The binder covered a stretch of threonylcarbamoyl-AMP synthase, from an unclassified gammaproteobacterium, where strands bearing leucine and isoleucine side chains meet loops rich in polar and charged residues. It was a helical minibinder of 72 residues. Every structure and binding outcome here came from computation, not experiment.

Target sequence: MKESNNVAGVLKSGGVIAYPTDTVYGLGCDPNNKNAVNKLLKIKQRPEEMGLILLGSSISGIEDWIDIDNDQKTVLESESSIPTTYLAPKTGSAPSWITGKHSSVAIRVTQKDPIPFFHALLGSPIVSTSANYYGETELKSFEEVQEVLLGIVDFIVEGSTAASSKPSRIVDILTNDVIRG

Starting binder: GDIEEAKRLLAEADELVKRTGHDRHWVLAMEGYEALAQAEKAGTAEAFENLRRIIEDLKRYVALLRRIEAAQ

Co-folded model of the target and the binder:
């Protein structure tokens, strides 16, 4: 399949992709590849210190980046009808280009396509951020992404987004404090 | 208005994080800065609607940080 062949090669070689999510198009790359993350940040026009969210089908591949126990791992990886981003304490192994100035790793676990596919390709969660230039309107369609990012990102995954998805919950895994429910 | 309120809340959150050492919900702060930038730069009705939603979340975040500080 053309899409599978092209996106796999791009991700494995440290390229940046644009791909559809439940709400808007996202940018993604291999979180272990510093050059790929730097390219993504440059495309996004986003300061490194702000940090980045990871999106995966599990925490496999980043277990040593986060300092959590087995019960917390079960909570983090649990399937929920409400999409949830967890903030987990980082270790010294967490890349600074992912955590920015922060003391935690932001990770969301989901089984929704295409995330399990990307996770299997990379052996880890994928970097995830909205596919717009920082401060500009979010891109919600393949056509919009092509108009703005063609020739800038290394691959654009064709697909559709859902117009009215709820924003994710944000939860501190240590305290279970919910700021946005 | 909403731009000035969001700036105030984000600045307060940043100062509270510095004083407490608790950067527990930084994703919300990051989303707040991006929503603020979208309202200032793109200026669409959608951007302002999103900014209003984020302001309510930032109020809860600041309240949490204040409770953490008071407990120290």
């Amino acid at each position: 399949m053309k899409e599978s062949n092209n996106v796999a090669g791009v991700l494995k070689s440290g390229g940046v992709i644009a791909y559809p999510t439940d709400t808007v198009y996202g940018l993604g790359c291999d979180p272990n590849n510093k050059n790929a993350v730097n390219k993504l940040l440059k495309i996004k026009q986003r300061p490194e210190e702000m940090g980045l969210i990871l999106l995966g089908s599990s925490i496999s591949g980043i277990e040593d980046w986060i300092d959590i126990d087995n019960d917390q791992k079960t909570v983090l990886e649990s399937e929920s009808s409400i999409p949830t981003t967890y903030l987990a304490p980082k270790t010294g192994s967490a890349p600074s280009w992912i955590t920015g100035k922060h003391s935690s790793v932001a990770i969301r676990v989901t089984q929704k396509d295409p995330i399990p596919f990307f996770h299997a390709l990379l052996g880890s969660p994928i970097v995830s951020t909205s596919a717009n230039y920082y401060g500009e309107t979010e891109l919600k369609s393949f056509e919009e992404v092509q108009e703005v990012l063609l020739g800038i990102v290394d691959f654009i995954v064709e697909g559709s987004t859902a117009a009215s998805s709820k924003p994710s919950r944000i939860v501190d895994i240590l305290t279970n404090d919910v700021i946005r429910g | 208005g909403d731009i000035e309120e969001a700036k105030r809340l984000l600045a307060e959150a940043d100062e509270l994080v510095k004083r407490t050492g608790h950067d527990r919900h930084w994703v919300l702060a990051m989303e707040g800065y991006e929503a603020l930038a979208q309202a200032e730069k793109a200026g669409t009705a959608e951007a302002f609607e999103n900014l209003r939603r984020i302001i309510e979340d930032l109020k809860r975040y600041v309240a949490l940080l204040r409770r953490i500080e008071a407990a120290q």

At the start, the binder's second helix laid Trp26, Val27 and Leu28 against the target's strands, then ran on toward the target loop around Tyr134. The binder's preceding loop and third helix added contacts around it. Each step was made from, and compared with, the best design so far, called the reference.

Step 1 combined Y33H, E34D and A35R in the second helix, and the design ranked higher. His33 kept a backbone hydrogen bond to the target's Tyr134 and gained contact with its Met50. The shorter Asp34 retained a salt bridge to target Arg46 but gave up Lys44 and Tyr134. Where Ala35 had made no steady contact, Arg35 paired with target Glu138. That new charge pair may have helped, although no substitution was tested alone. All three were carried forward.

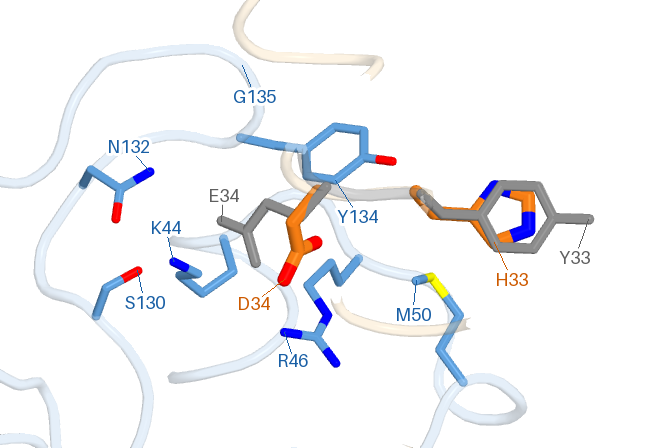
E34D and Y33H near the target's Lys44, Arg46, Met50 and Tyr134, with old side chains gray, new ones orange and target residues blue. Each close-up shows one of several predicted models, with close polar atoms joined by dashes; the text goes by what most predictions agree on, which may be fewer bonds.

Step 2 brought L28I, M30W and R35L, and ranked far lower. In the reference, Leu28 lay against the target's Ile170 and Ile179, Met30 against its Arg46 and Ile53, and Arg35 paired with its Glu138. The variant could not be placed reliably on the target, so its contacts were unknown. Crowding by tryptophan and loss of the salt bridge were both plausible causes. The reference stood.

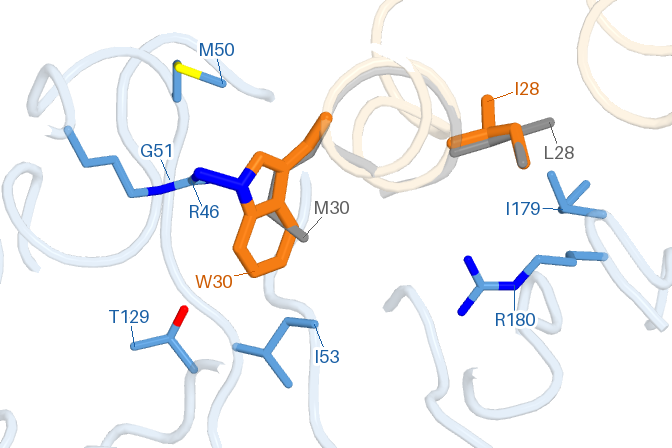
M30W and L28I among the target's Arg46, Met50, Ile53 and Ile179.

With W26Q, E31W and R35D, step 3 was expected to be a much weaker binder and was dropped. No dependable bound arrangement emerged. Trp26 had sat among the target's Gly51, Leu87, His102 and Ala106 while hydrogen bonding to Ser104, and the binder's Glu31 and Arg35 had formed salt bridges with target Arg180 and Glu138. The substitutions removed a well-packed ring, erased one charge and reversed another, any of which could have been costly.

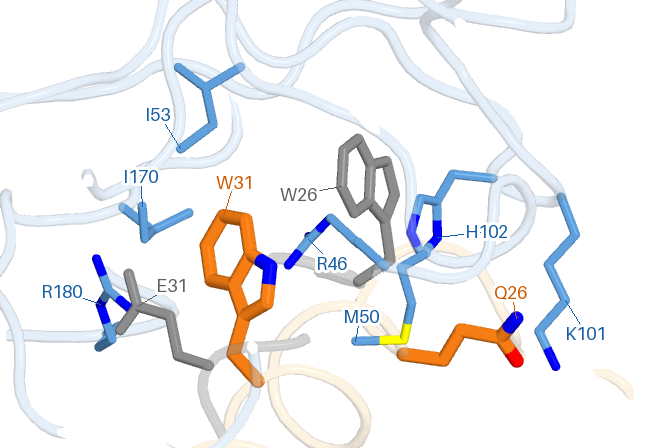
W26Q and E31W with the target's Met50, His102, Ile170 and Arg180.

In step 4, A42H, E46Q and R60W ranked lower. His42 hydrogen bonded to the target's Gly135 and Glu136, where alanine had bonded only to Gly135, and Trp60 rested on target Ile179, which arginine had merely grazed. Gln46, however, lost the salt bridge to target Lys140, along with an unfavorable closeness to Glu138. Losing that bridge may have outweighed the gains, a reminder that added contacts need not improve a design. None of the three was kept.

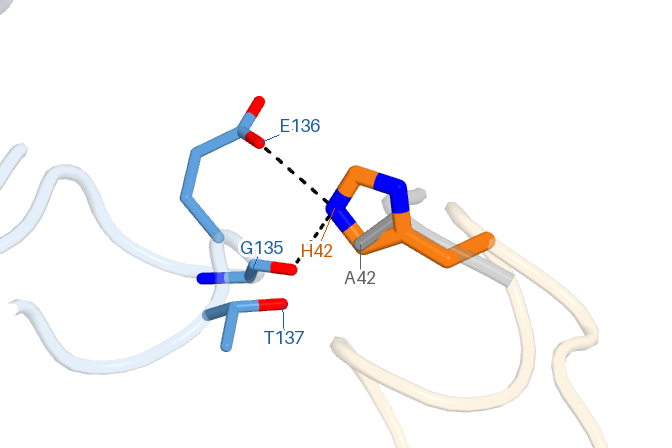
A42H beside the target's Gly135, Glu136 and Thr137.

Step 5 tried L28Y, R35S and R60M, which ranked far below the reference and left it in place. The binder found no convincing position. Tyrosine may have been too large or polar for the spot Leu28 occupied against target Ile170 and Ile179, and serine could not replace the salt bridge from Arg35 to target Glu138. The binder's Arg60, with only a marginal contact, seemed a less likely cause.

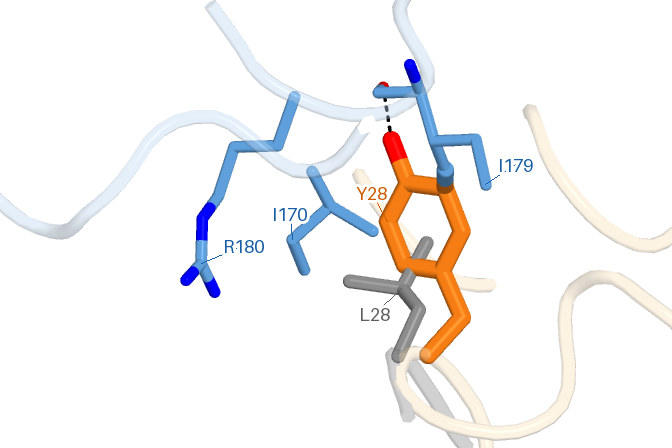
L28Y next to the target's Ile170, Ile179 and Arg180.

D23R and D34V, in step 6, gave a design predicted to bind much more weakly, and both were discarded. Asp23 had touched and hydrogen bonded to the target's His102, while Asp34 had paired with its Arg46. The variant had no trustworthy placement to inspect. Removing two acids and adding a base probably suited this region poorly, since the target carries Arg46 and Lys101 there.

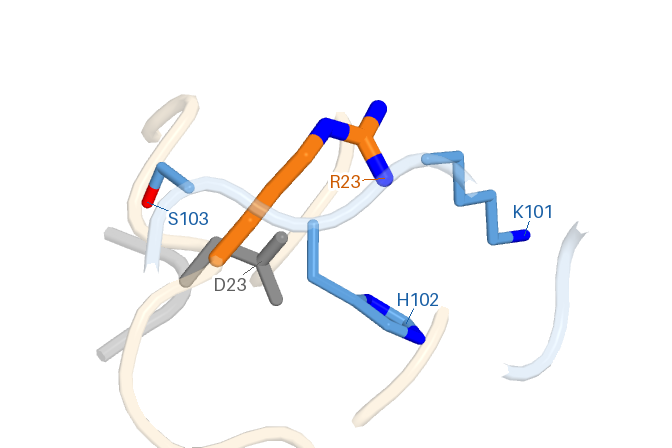
D23R by the target's Lys101, His102 and Ser103.

Step 7 made L28I alone, and it ranked higher. Leucine had touched the target's Ile170 and Ile179, whereas isoleucine touched only Ile179. Elsewhere, Trp26 lost contact with target Leu87, but the binder's backbone gained hydrogen bonds from Asp23 to target Ser103 and from Arg24 to target Ser103 and Ser104. Isoleucine branches closer to the backbone than leucine, and that change of shape may have let the neighboring loop settle better. This design became the reference, and it suggested that step 2 had suffered from its other substitutions or from the combination.

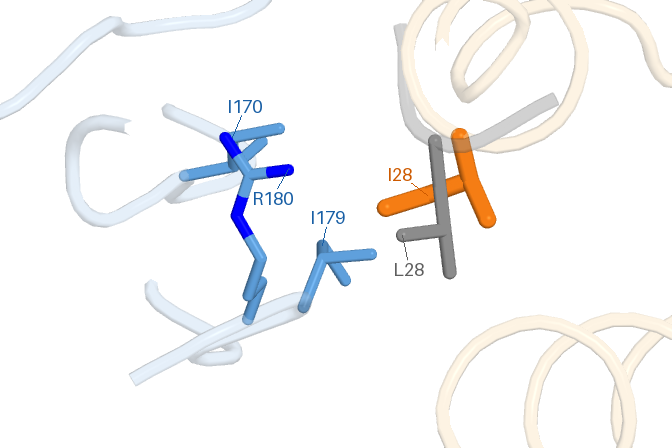
L28I with the target's Ile170, Ile179 and Arg180.

Step 8 paired R24H with W26H and ranked far lower, so neither was retained. Besides its backbone bonds, Arg24 had lain along the target's Ser104, Asp172 and Leu174, forming a salt bridge with Asp172. Trp26 had filled a site lined by target Gly51, Leu52, His102 and Ala106. With both replaced, the complex could not be modelled with confidence. Histidine is aromatic, but its single ring probably filled too little of the space left by tryptophan.

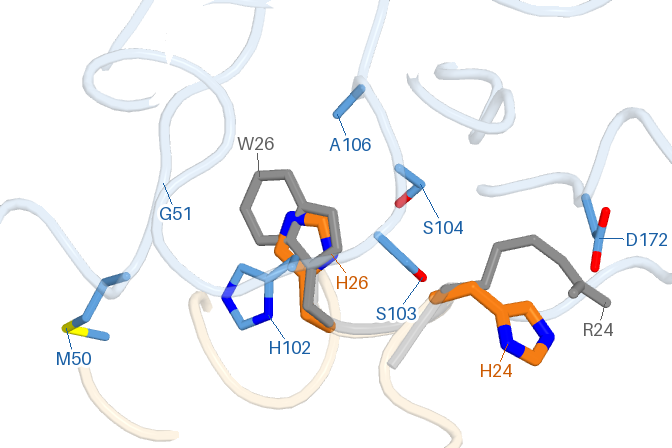
R24H and W26H near the target's Gly51, His102, Ser104, Ala106 and Asp172.

R24Q, in step 9, left the ranking about the same. Gln24 preserved the backbone hydrogen bonds to the target's Ser103 and Ser104 while losing arginine's packing and its salt bridge to target Asp172. This position therefore seemed to contribute mainly through its backbone, which pointed to W26H as the likelier problem in step 8. The reference kept Arg24.

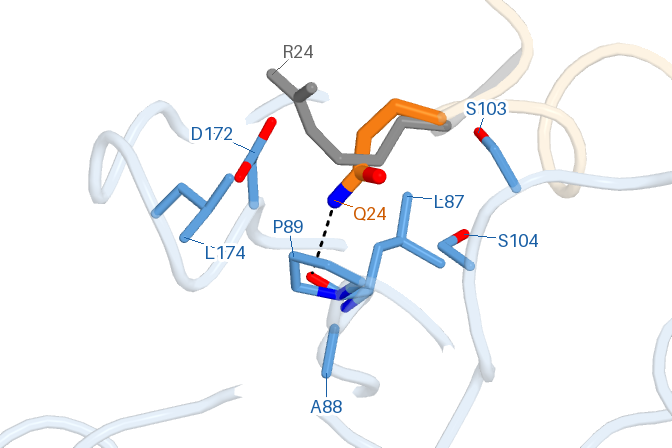
R24Q beside the target's Ser103, Ser104, Asp172 and Leu174.

Step 10, V27S, was expected to be a far weaker binder. Val27 had nestled against the target's Leu87 and Ile170, and the serine variant had no reliable binding position. A hydroxyl group is costly to bury without a hydrogen-bonding partner, so this hydrophobic patch probably needed a nonpolar side chain. Valine stayed.

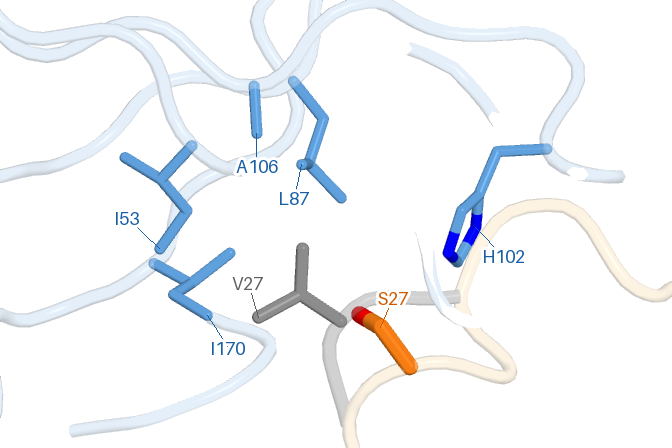
V27S among the target's Ile53, Leu87, Ala106 and Ile170.

Step 11 introduced A29L and Q38R and ranked lower. Position 29 made no steady contact with either side chain. Gln38 had hydrogen bonded to the backbone of target Glu136; arginine instead bonded to the target's Ser130 and Asn132 and paired with Glu138, but also approached the positively charged Lys44. Farther off, the binder's Asp23 lost its hydrogen bond to target His102 and rearranged its bonding to Ser103. Charge repulsion, that rearrangement or the larger Leu29 could each have contributed, and the pair was set aside.

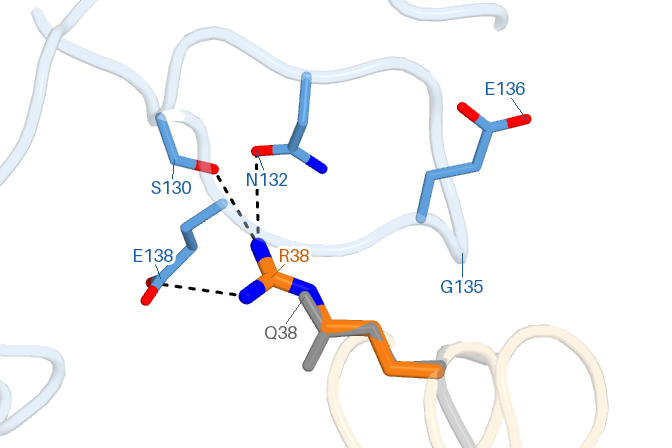
Q38R with the target's Ser130, Asn132, Glu136 and Glu138.

The single substitution of step 12, W26N, ranked far lower. Asparagine only brushed the target's His102, giving up tryptophan's broad packing and its hydrogen bonds to target Ser104. The binder's Asp23 also let go of target His102 and Ser103, and new contacts from its Met30, Glu31 and Asp34 did not compensate. Trp26, which was retained, appeared both to anchor the helix and to position the adjoining loop.

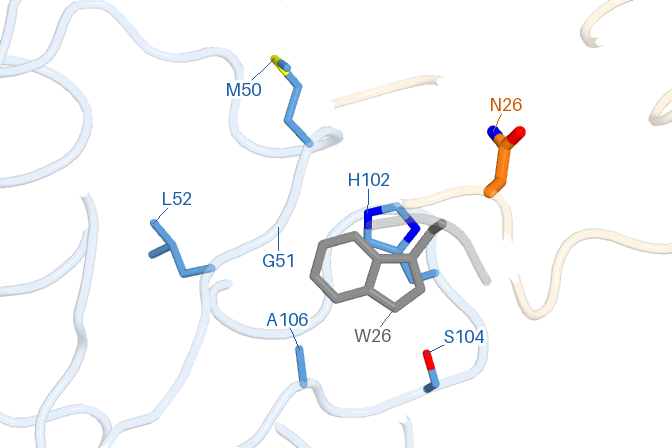
W26N amid the target's Gly51, Leu52, His102, Ser104 and Ala106.

In step 13, A37L and A42V produced what was expected to be a much weaker binder. Ala37 had fitted against the target's Tyr134, but leucine made no lasting contact, and position 42 remained at the fringe of the same target loop. The binder's third helix gained contacts with target Ile179, while its Asp23 and Arg24 lost backbone bonds to target Ser103 and its Trp26 left target Leu52. The added bulk may have tilted the whole binder. Both alanines remained in the reference.

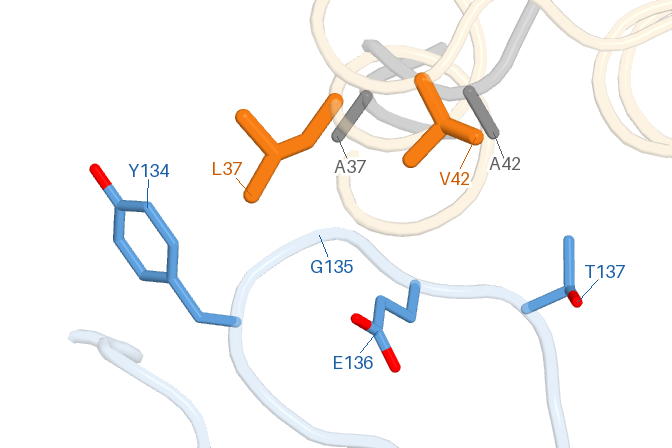
A42V and A37L along the target's Tyr134, Gly135, Glu136 and Thr137.

Step 14 tested V27R, which ranked far lower and was rejected. As with serine, no credible complex was predicted. A long, charged side chain was probably hard to accommodate where valine met the target's Leu87 and Ile170. A small and a large polar replacement had now both fared badly, consistent with a need for hydrophobic contact.

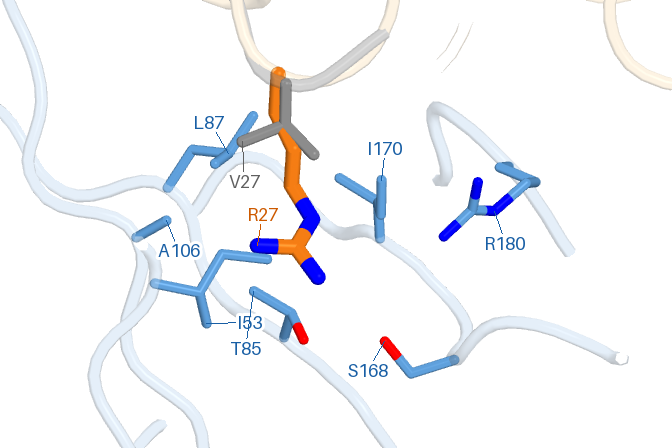
V27R, laid onto the earlier design's pose, near the target's Ile53, Leu87 and Ile170.

Step 15 joined K7R with H22F, and the result was expected to be a stronger binder. Neither position, one in the first helix and one in the following loop, touched the target steadily before or after, so the contacts did not explain the gain. An effect on the binder's own structure was possible. Both substitutions entered the reference.

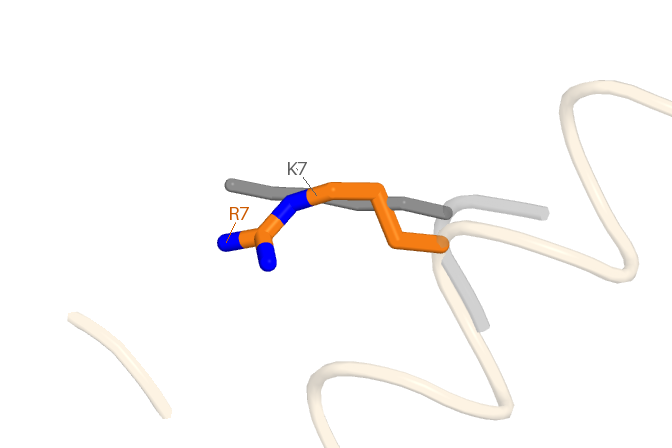
K7R on the binder, with no target residue close enough to be drawn.

R7K and K41R, in step 16, ranked about level with the reference and were not adopted. Lys41 had formed a salt bridge with the target's Glu136; arginine traded it for packing and a hydrogen bond at target Tyr134, while still touching Gly135. Position 7 stayed clear of the target. Its reversal at no evident cost hinted that H22F had mattered more in step 15, though K41R prevented a clean comparison.

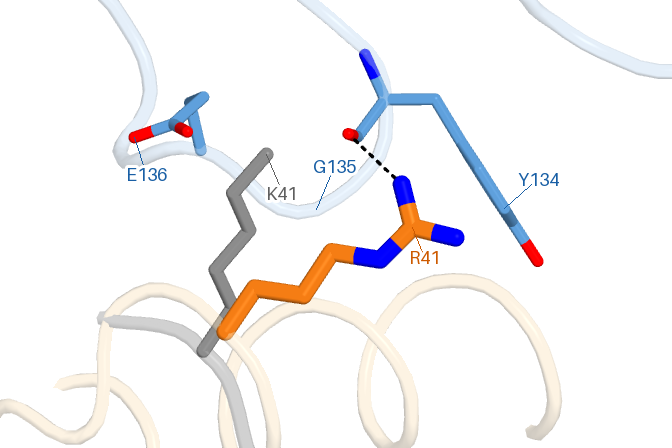
K41R beside the target's Tyr134, Gly135 and Glu136.

Step 17 made D57Y, with little change in predicted binding. Tyrosine leaned on the target's Arg180, as aspartate had. The binder's Gln38 gained a hydrogen bond to target Glu138, while its Arg35 and Glu46 lost theirs to target Ser165. A negative charge at position 57 thus seemed dispensable, but the reference was unchanged.

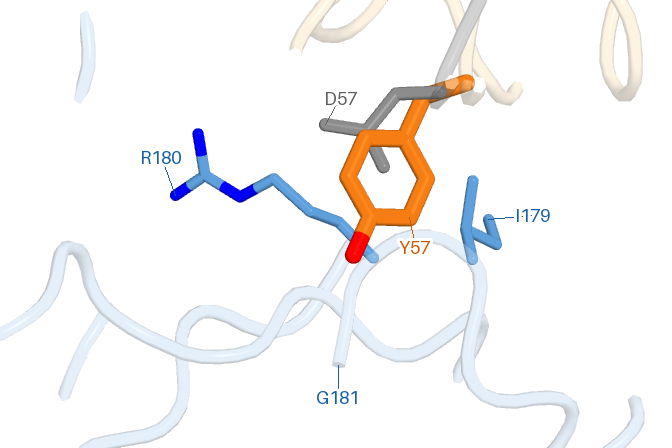
D57Y near the target's Ile179, Arg180 and Gly181.

With T44S, step 18 ranked about the same. Thr44, in a binder loop, had only skimmed the target's Thr137, and serine made no steady contact. So slight a touch apparently counted for little, and threonine was kept.

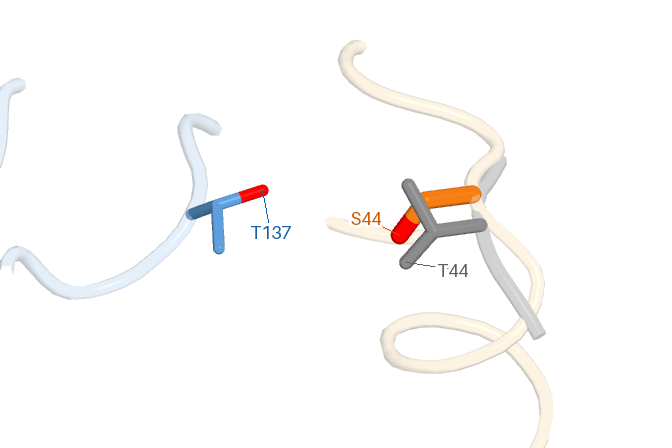
T44S with the target's Thr137.

The best design overall came from step 15 and carried K7R, H22F, L28I, Y33H, E34D and A35R. It ranked far higher than the starting binder, and its interface was predicted with confidence.

Final binder: GDIEEARRLLAEADELVKRTGFDRHWVIAMEGHDRLAQAEKAGTAEAFENLRRIIEDLKRYVALLRRIEAAQ

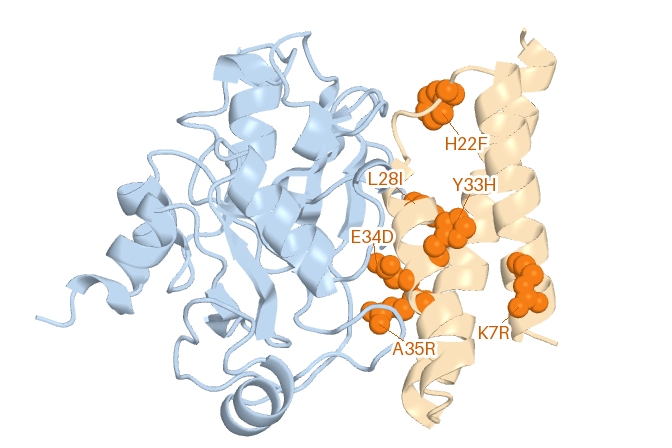
The whole final complex, with the target pale blue, the binder pale orange and side chains that differ from the start as orange spheres.

Against this target, the predictions favored a binder built around Trp26 and Val27, the two positions where a single substitution caused a large fall. Position 26 called for a large aromatic ring among the target's Met50, Gly51, Leu52, His102 and Ala106, with hydrogen bonding to Ser104. Position 27 called for a compact hydrophobic side chain against target Leu87 and Ile170. At position 28, isoleucine against target Ile179 was preferred to leucine, and position 24 accepted arginine or glutamine, both keeping backbone bonds to target Ser103 and Ser104.

Around that core, the favored design matched the binder's Asp23 with the target's His102, and paired the binder's Glu31, Arg35 and Glu46 with the target's Arg180, Glu138 and Lys140, respectively. It also kept alanines at 37 and 42 and glutamine at 38, facing the target's Tyr134 loop. These preferences were less certain because they came from combined substitutions, while positions 41, 44 and 57 tolerated the changes tried. The predictions argued most clearly against shrinking Trp26 or making position 27 polar, and more tentatively against stripping away the surrounding charge pairs or adding bulk beside the target's Tyr134 loop.